# A minibinder against a MaoC family acyl dehydratase

An isoleucine in a loop of the target, an acyl dehydratase of the MaoC family, was the most distinctive residue of this site, with side chains of the 68-residue starting minibinder gathered around it. All structures and outcomes here came from computation, and none was measured.

Target sequence: MTTYFEDRSEGDTDRFGSYHVTEAEIVEFATTYDPQWFHTDPVRAESASIYGRLIASGWHTAAMTMRMLVDHRLRDAKALGALGVDDLRWPNPVFPGETLSVETEVVETRRSEGAPERGIVRTDVRTVDDTDETKLEMTPIVLYASREA

Starting binder: NYVEFTPEEQEIIRKRMVKYIEHLEERKKNGKEITEKLKEKFFWIYRLVARFSPEEAEYYLKAFEALQ

This is the structural model for those sequences.
Amino acid sequence: MTTYFEDRSEGDTDRFGSYHVTEAEIVEFATTYDPQWFHTDPVRAESASIYGRLIASGWHTAAMTMRMLVDHRLRDAKALGALGVDDLRWPNPVFPGETLSVETEVVETRRSEGAPERGIVRTDVRTVDDTDETKLEMTPIVLYASREA
Amino acid sequence: NYVEFTPEEQEIIRKRMVKYIEHLEERKKNGKEITEKLKEKFFWIYRLVARFSPEEAEYYLKAFEALQ
């Protein structure tokens, strides 16, 4: 089912995804994009990190979140792109072996001024693990095509 | 093998422990079980506290045991 601007309503909530995080992917992502020792060196992370073990880069957590958003929310939507993300936070680290899910709430919809063919949807996004611990919060701003265009 | 934590790092670890205990308290308030995964996560933080203060770690352990 294709999702247009009119299909998103303020107050709509959803929960989806089941992303199993492995040590190998944490190291692989970080080696490429965020090669700090507490993301790439499990032995050193255990001995010296204030987290006591390897943790995923915050940007990797955002990428895993985006993958779940694509798979469960955006693939079949008339999303025209993102204008930005507000209030990005990483309240807790992601450890190897954790399973992640996403919770969403639409907090604003508004039709673009002077452009009836599209509108903006702001969605609060919360990434949680299987113990309900929050790993990421953000508010993406996504442009959608209107059915009425 | 373990690196000694600075006073500033110790305070960050204390805050993580307090925050985690608050998370467990909220779960219990909402009728949710303290699962084996939740116990494992508590003990990961507990061991970090114990590296610089066995006395503080014991205090948090008693608080954790009181939640069960």

That isoleucine, I50, lay in a stretch of the target running from S47 to R53, and binder residues E9, I12 and I13 rested against it. The binder also reached an acidic patch of the target, from D129 to E133. Each step mutated the binder and was compared with the reference, meaning the best design up to that point.

Step 1. The mutations were V3S, R16I, L48I and R51M. In the binder's N-terminal loop, V3 had hydrogen-bonded backbone to backbone with target S47 and touched A48. R16, in helix 1, had bonded to the backbone of target I50 and lain against Y51. In helix 2, L48 had covered target Y51 and G52, while R51 bonded to the backbone of target S47. Relative to the reference, the variant was predicted to be a much poorer binder. It could not be placed reliably on the target. Isoleucine and methionine cannot donate arginine's side-chain hydrogen bonds, which may have mattered, although all four mutations disturbed the same stretch.

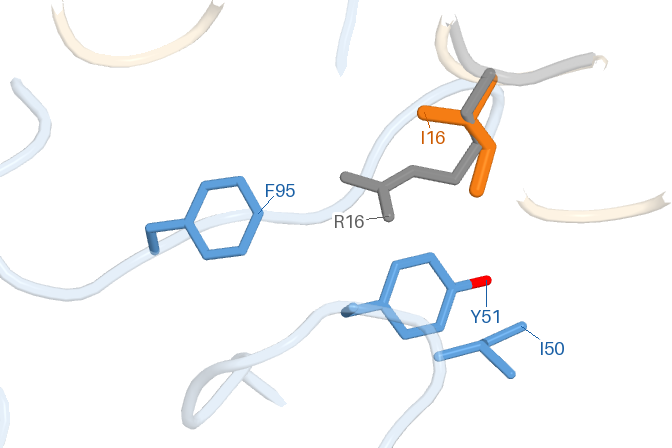
R16I laid onto the earlier design's pose near target I50, Y51 and F95, with the old side chain gray, the new one orange and target residues blue. The close-ups each come from a single predicted structure, whose polar contacts are dashed; the discussion ignores those that don't recur across predictions.

Step 2. K41R and R51Q were made in helix 2. Binder K41 had formed salt bridges with target E98, D129 and E133 and a hydrogen bond with T131, close to the like charge of target K135. Binder R51 had bonded to the target's S47 backbone. The variant's predicted affinity sank far below the reference, and no dependable pose emerged. Arginine kept the charge at position 41, but its broad tip may have fitted poorly where lysine's compact one had served. The shorter, neutral glutamine at 51 was an equally plausible cause.

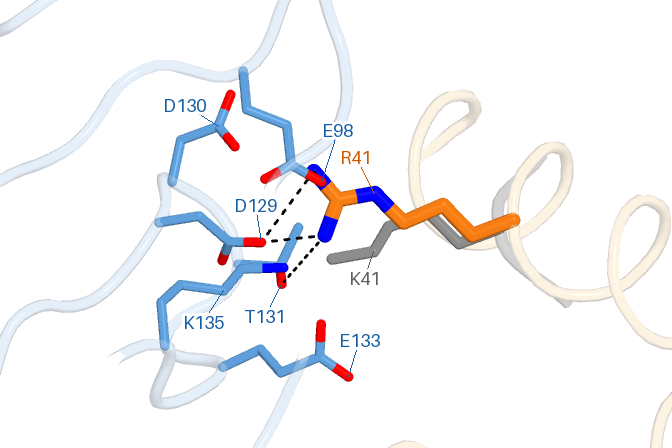
K41R among target E98, D129, T131, E133 and K135.

Step 3. This step combined V3R, R16P, L38I and L48M. Binder V3, R16 and L48 had lined the target's S47 to G52 stretch, and L38, in helix 2, had leaned on target T131. The computed binding call was a large loss, with the binder's position left unresolved. Proline lacks the backbone NH that a helix needs, so it may have distorted helix 1, but its effect could not be separated from the others.

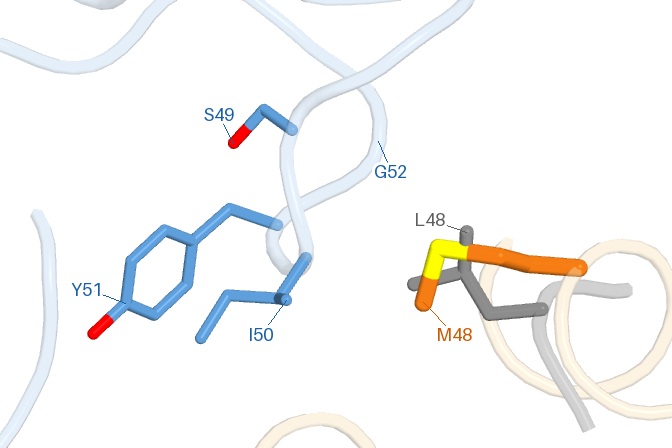
L48M laid onto the earlier design's pose beside target S49, I50, Y51 and G52.

Step 4. Y2L and W44H replaced two large aromatic residues. Binder Y2 had rested on target S47, and W44, in helix 2, on target R53. With these mutations, the binder was predicted to hold the target more firmly, and the variant became the reference. L2 only grazed S47, but H44 kept the R53 contact, reached target G52 and hydrogen-bonded to the backbone of target Y51. The smaller, polar ring probably sat closer to the loop, though Y2L may also have contributed.

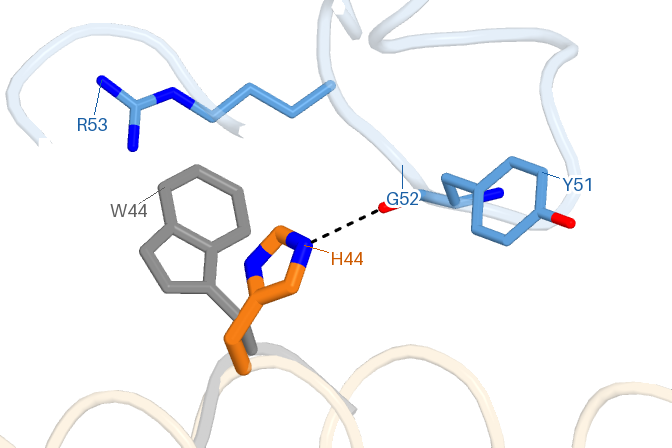
W44H beside target Y51, G52 and R53.

Step 5. The mutations were L2I, V3N, R16V and R51Y. Binder L2 had brushed target S47, V3 and R51 had bonded to that residue's backbone, and R16 had met target I50 and Y51. Against the new reference, the modelled result was a much poorer binder, for which no trustworthy complex was obtained. As in step 1, positions 3, 16 and 51 had changed together, so the loss plausibly reflected weaker anchoring along the S47 to Y51 stretch.

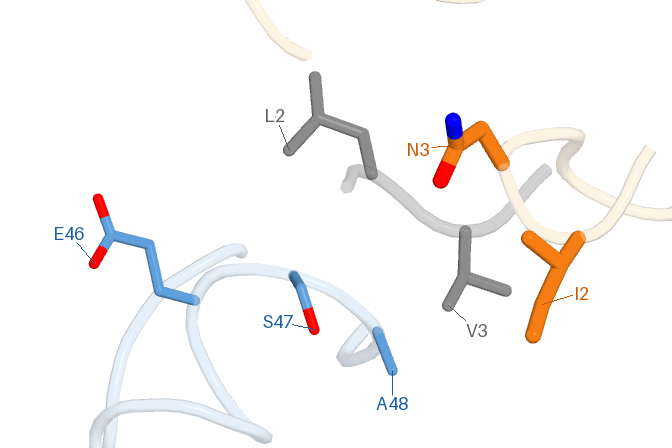
V3N and L2I laid onto the earlier design's pose near target E46, S47 and A48.

Step 6. K32E, E36P, H44N and A63Q came together. Binder K32, in the loop between helices 1 and 2, had formed a salt bridge with target D132, and H44 had engaged target Y51 to R53. E36 and A63 had made no lasting contact. Predicted affinity fell below the reference. None of the new residues touched the target steadily. Binder K19 also lost its hydrogen bonds to target P91 and N92, as did H23 to target T131. Asparagine may have been too short to replace histidine, while an acid near the acidic patch and a proline in helix 2 were further possible costs.

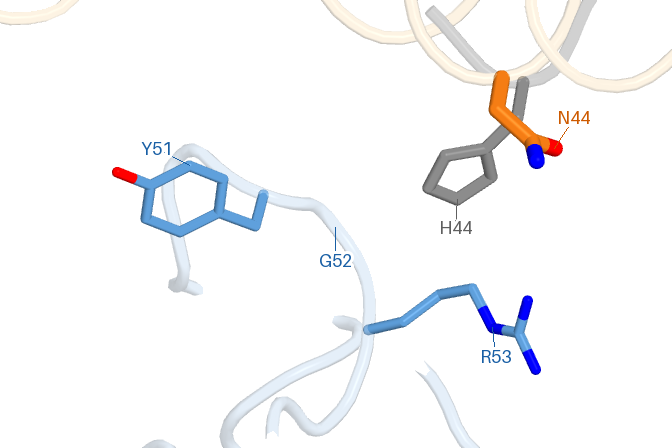
H44N near target Y51, G52 and R53.

Step 7. R27K was paired with H44W. Binder R27, in helix 1, had bonded to the backbone of target T131 and formed a salt bridge with D132, while H44 had bonded to the target's Y51 backbone and touched G52 and R53. The predicted binding call was a loss. K27 preserved the arginine's interactions, although binder K32 lost its bridge to D132. W44 reached only R53, as it had at the start. This reversal supported the inference that histidine had supplied the gain in step 4.

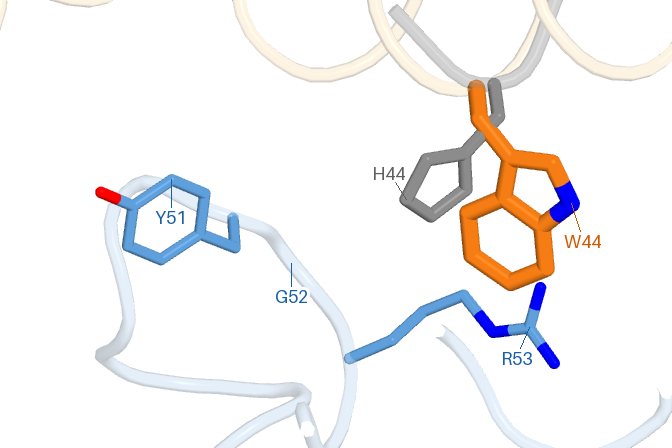
H44W beside target Y51, G52 and R53.

Step 8. The mutations were R16Y and K32V. Binder R16 had bonded to the target's I50 backbone and lain against Y51, and K32 had paired with target D132. In the prediction, the binder held the target about as firmly as before, and the reference was kept. Y16 lay against target Y51 and P93, while V32 made no stable contact. Binder R27 settled against target T131 but lost its bridge to D132, and K41 lost its bridge to D129. Aromatic packing may have offset these losses. Neither R16 nor K32 appeared indispensable.

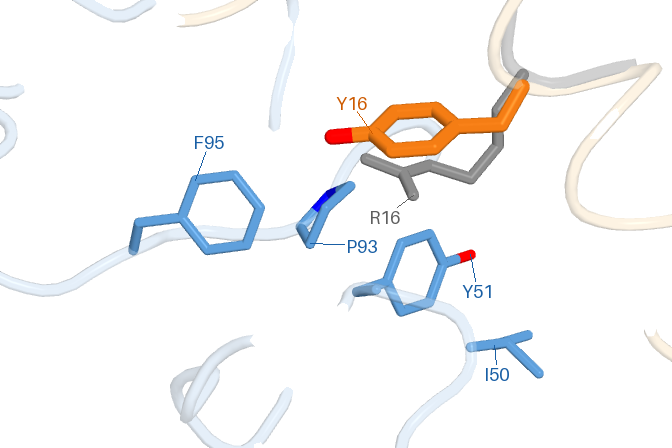
R16Y among target I50, Y51, P93 and F95.

Step 9. This step introduced R16F, Y20F, L38F and R51N. In helix 1, binder R16 had met target I50 and Y51, and Y20 had skimmed target E133. In helix 2, L38 had touched target T131 and R51 had bonded to the S47 backbone. The variant was predicted to be a far poorer binder than the reference, and its placement was uncertain. Since position 16 had just tolerated an aromatic ring, extra bulk at 38 or the missing arginine at 51 seemed likelier causes.

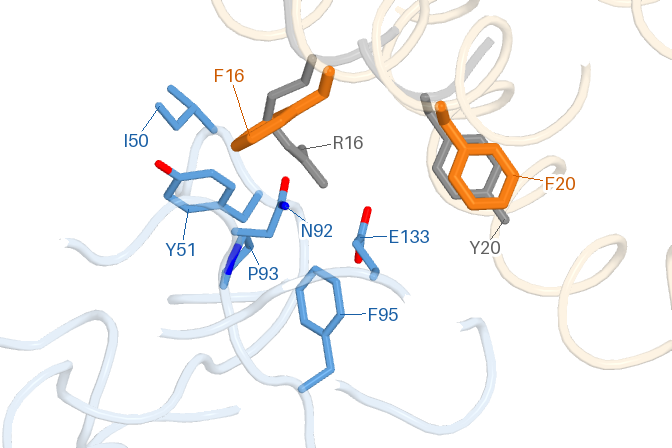
R16F and Y20F near target I50, Y51, P93, F95 and E133.

Step 10. K19R, H23F and R27Q changed helix 1, and P54E changed helix 3. Binder K19 had hydrogen-bonded to target N92 and the P91 backbone. H23 and R27 had both bonded to the target's T131 backbone, with H23 also touching D132 and E133 and R27 bridging to D132. P54 had no steady contact. Computed affinity rose above the reference, and all four mutations were carried forward. R19 only brushed P91, F23 lay against D132 and E133, Q27 kept just the backbone bond, and E54 stayed clear of the target. Binder K41 lost its bridge to target E98. With polar contacts lost, the interface did not explain the gain, though packing by F23 or a change in helix stability might have helped.

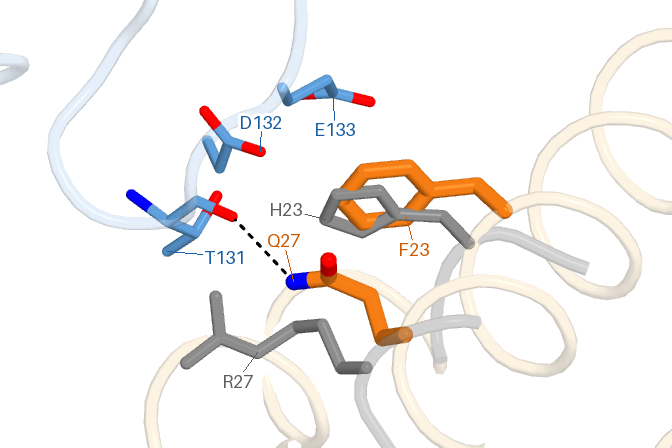
H23F and R27Q beside target T131, D132 and E133.

Step 11. I12M and Q27K were made in helix 1, where I12 had rested on target I50 and Q27 had bonded to the target's T131 backbone. The predicted binding call was essentially no change, so neither was kept at this step. M12 and K27 repeated the old contacts, and binder K32 lost its bridge to target D132. Position 27 seemed to need a long hydrogen-bond donor more than a charge.

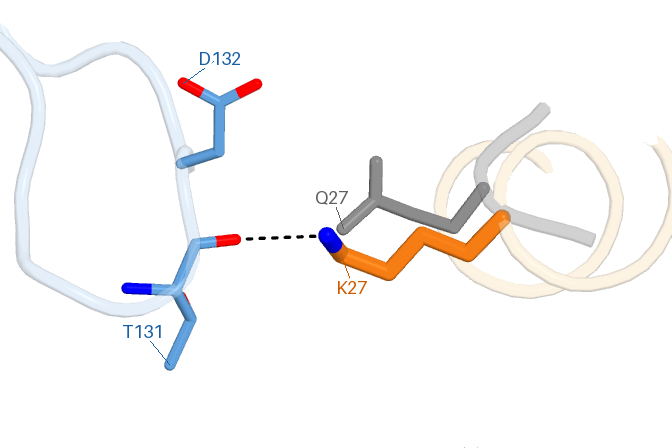
Q27K beside target T131 and D132.

Step 12. The mutations were F23R, K32N, L38T and H44N. Binder F23, K32 and L38 had met the target's acidic patch between T131 and E133, and H44 had engaged target Y51 to R53. The binder was predicted to hold the target far less firmly, and no convincing arrangement was found. Shortening residues 38 and 44 may have loosened both halves of the site at once. Any attraction between the new arginine and the target's acids apparently did not compensate.

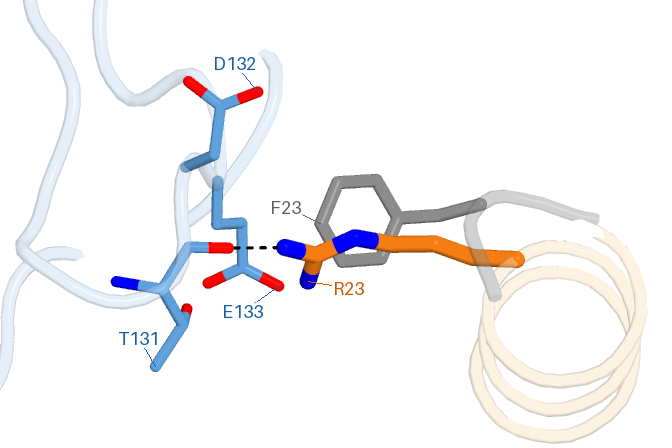
F23R near target T131, D132 and E133.

Step 13. I12M and Q27K returned, joined by K15V and Y20F in the same helix. Binder I12 had touched target I50, Q27 had bonded to the target's T131 backbone, Y20 had skimmed target E133, and K15 had no lasting contact. The modelled result was a better binder, which became the reference. Each new residue behaved much like the old one, and binder K32 again lost its bridge to target D132. Comparison with step 11 pointed to K15V, Y20F or both, at least in this combination. The contacts offered no explanation.

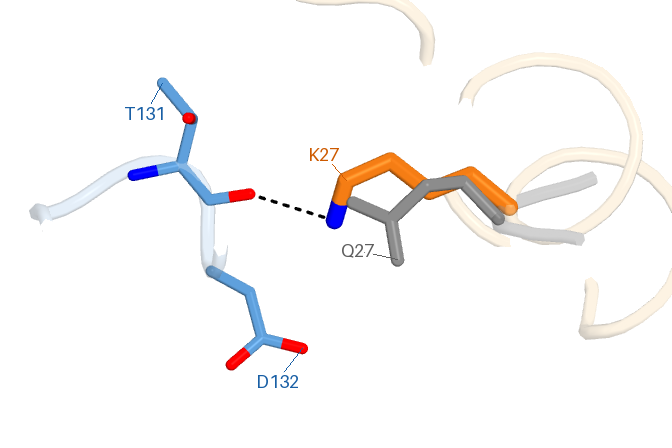
Q27K near target T131 and D132.

Step 14. L2D, K27R, L48Y and R51F came together. Binder L2 had grazed target E46 and S47, and K27 had bonded to the target's T131 backbone. L48 had covered target Y51 and G52, and binder R51 had bonded to the S47 backbone. Predicted affinity dropped far below the reference. D2 still brushed S47 and R27 added a bridge to target D132, but Y48 touched only G52 and F51 made no steady contact. Binder N1 gained bonds to the target's S47 and S49 backbone, while V3 lost S47 and H44 lost G52. The bulky rings may have unseated helix 2 from this stretch.

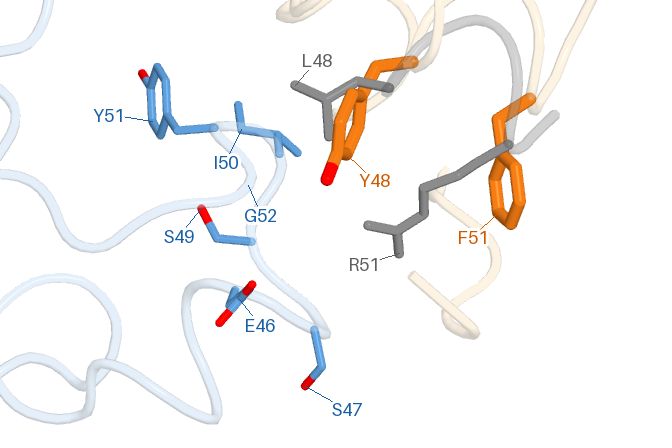
L48Y and R51F along target S47, S49, I50, Y51 and G52.

Step 15. The mutations were V3I, F5H, R16M and R51E. Binder V3 had met target S47 and A48, and F5, in the same loop, had covered target S49 and I50. R16 had lain against target Y51, and binder R51 had bonded to the S47 backbone. The computed binding call was a loss. I3 kept only A48, H5 kept only I50 and M16 still touched Y51. E51 made no lasting contact, and binder L48 lost target G52. Glutamate cannot donate a hydrogen bond as arginine does, and losing the bonds to S47 was a likely cost.

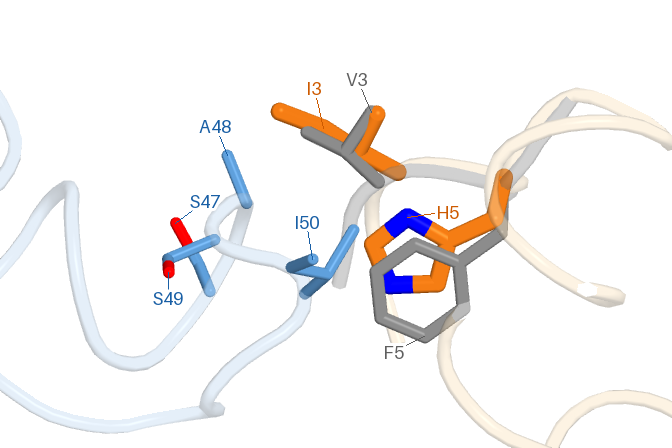
F5H and V3I beside target S47, A48, S49 and I50.

Step 16. K41T and H44Y changed helix 2. Binder K41 had bridged to target D129 and E133 and bonded to T131, while H44 had bonded to the target's Y51 backbone and touched G52. With this pair, the binder was expected to hold the target much less firmly. T41 no longer engaged the target, and binder V3 lost its packing against target S47. Y44 bonded to the G52 backbone instead and touched G52 and R53. Because position 44 still made contact, removing the lysine from the acidic patch was probably the larger cost.

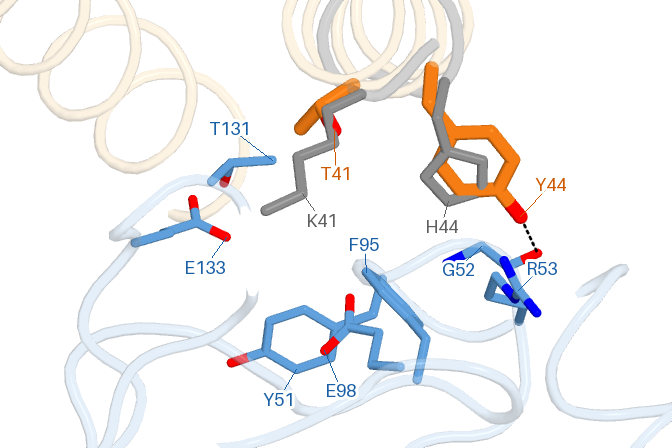
H44Y and K41T near target Y51, G52, R53, T131 and E133.

The best design was the one from step 13, which had a confidently modelled interface and was predicted to bind far better than the start. It carried Y2L, I12M, K15V, K19R, Y20F, H23F, R27K, W44H and P54E.

Final binder: NLVEFTPEEQEMIRVRMVRFIEFLEEKKKNGKEITEKLKEKFFHIYRLVARFSEEEAEYYLKAFEALQ

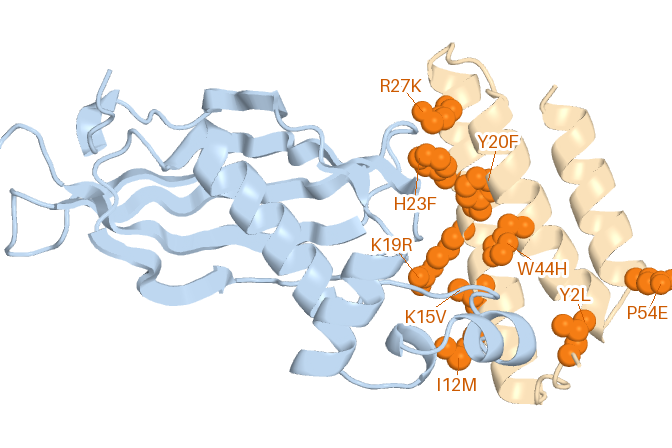
The whole final complex, with the target pale blue, the binder pale orange and side chains that differ from the start as orange spheres.

Along the target's S47 to G52 stretch, the predictions favored nonpolar cover combined with hydrogen bonds to the target backbone. Binder F5, M12, I13 and the side chain of E9 surrounded target I50, with isoleucine serving about as well at 12. Valine at 3 and arginine at 51 held target S47, while histidine at 44 and leucine at 48 fitted target Y51 and G52. Position 16 needed a side chain that reached Y51, and tyrosine was tolerated there.

At the target's acidic patch, the predictions favored lysine at 41, with K37 beside target D130, leucine at 38 against T131, a ring at 23 and a long hydrogen-bond donor at 27. Salt bridges to D132 were dispensable. The changes to avoid were proline within helices 1 and 2 and replacement of binder V3, L38, K41, H44, L48 or R51. Every variant that made one was predicted to bind less well, although none of these mutations was tested alone.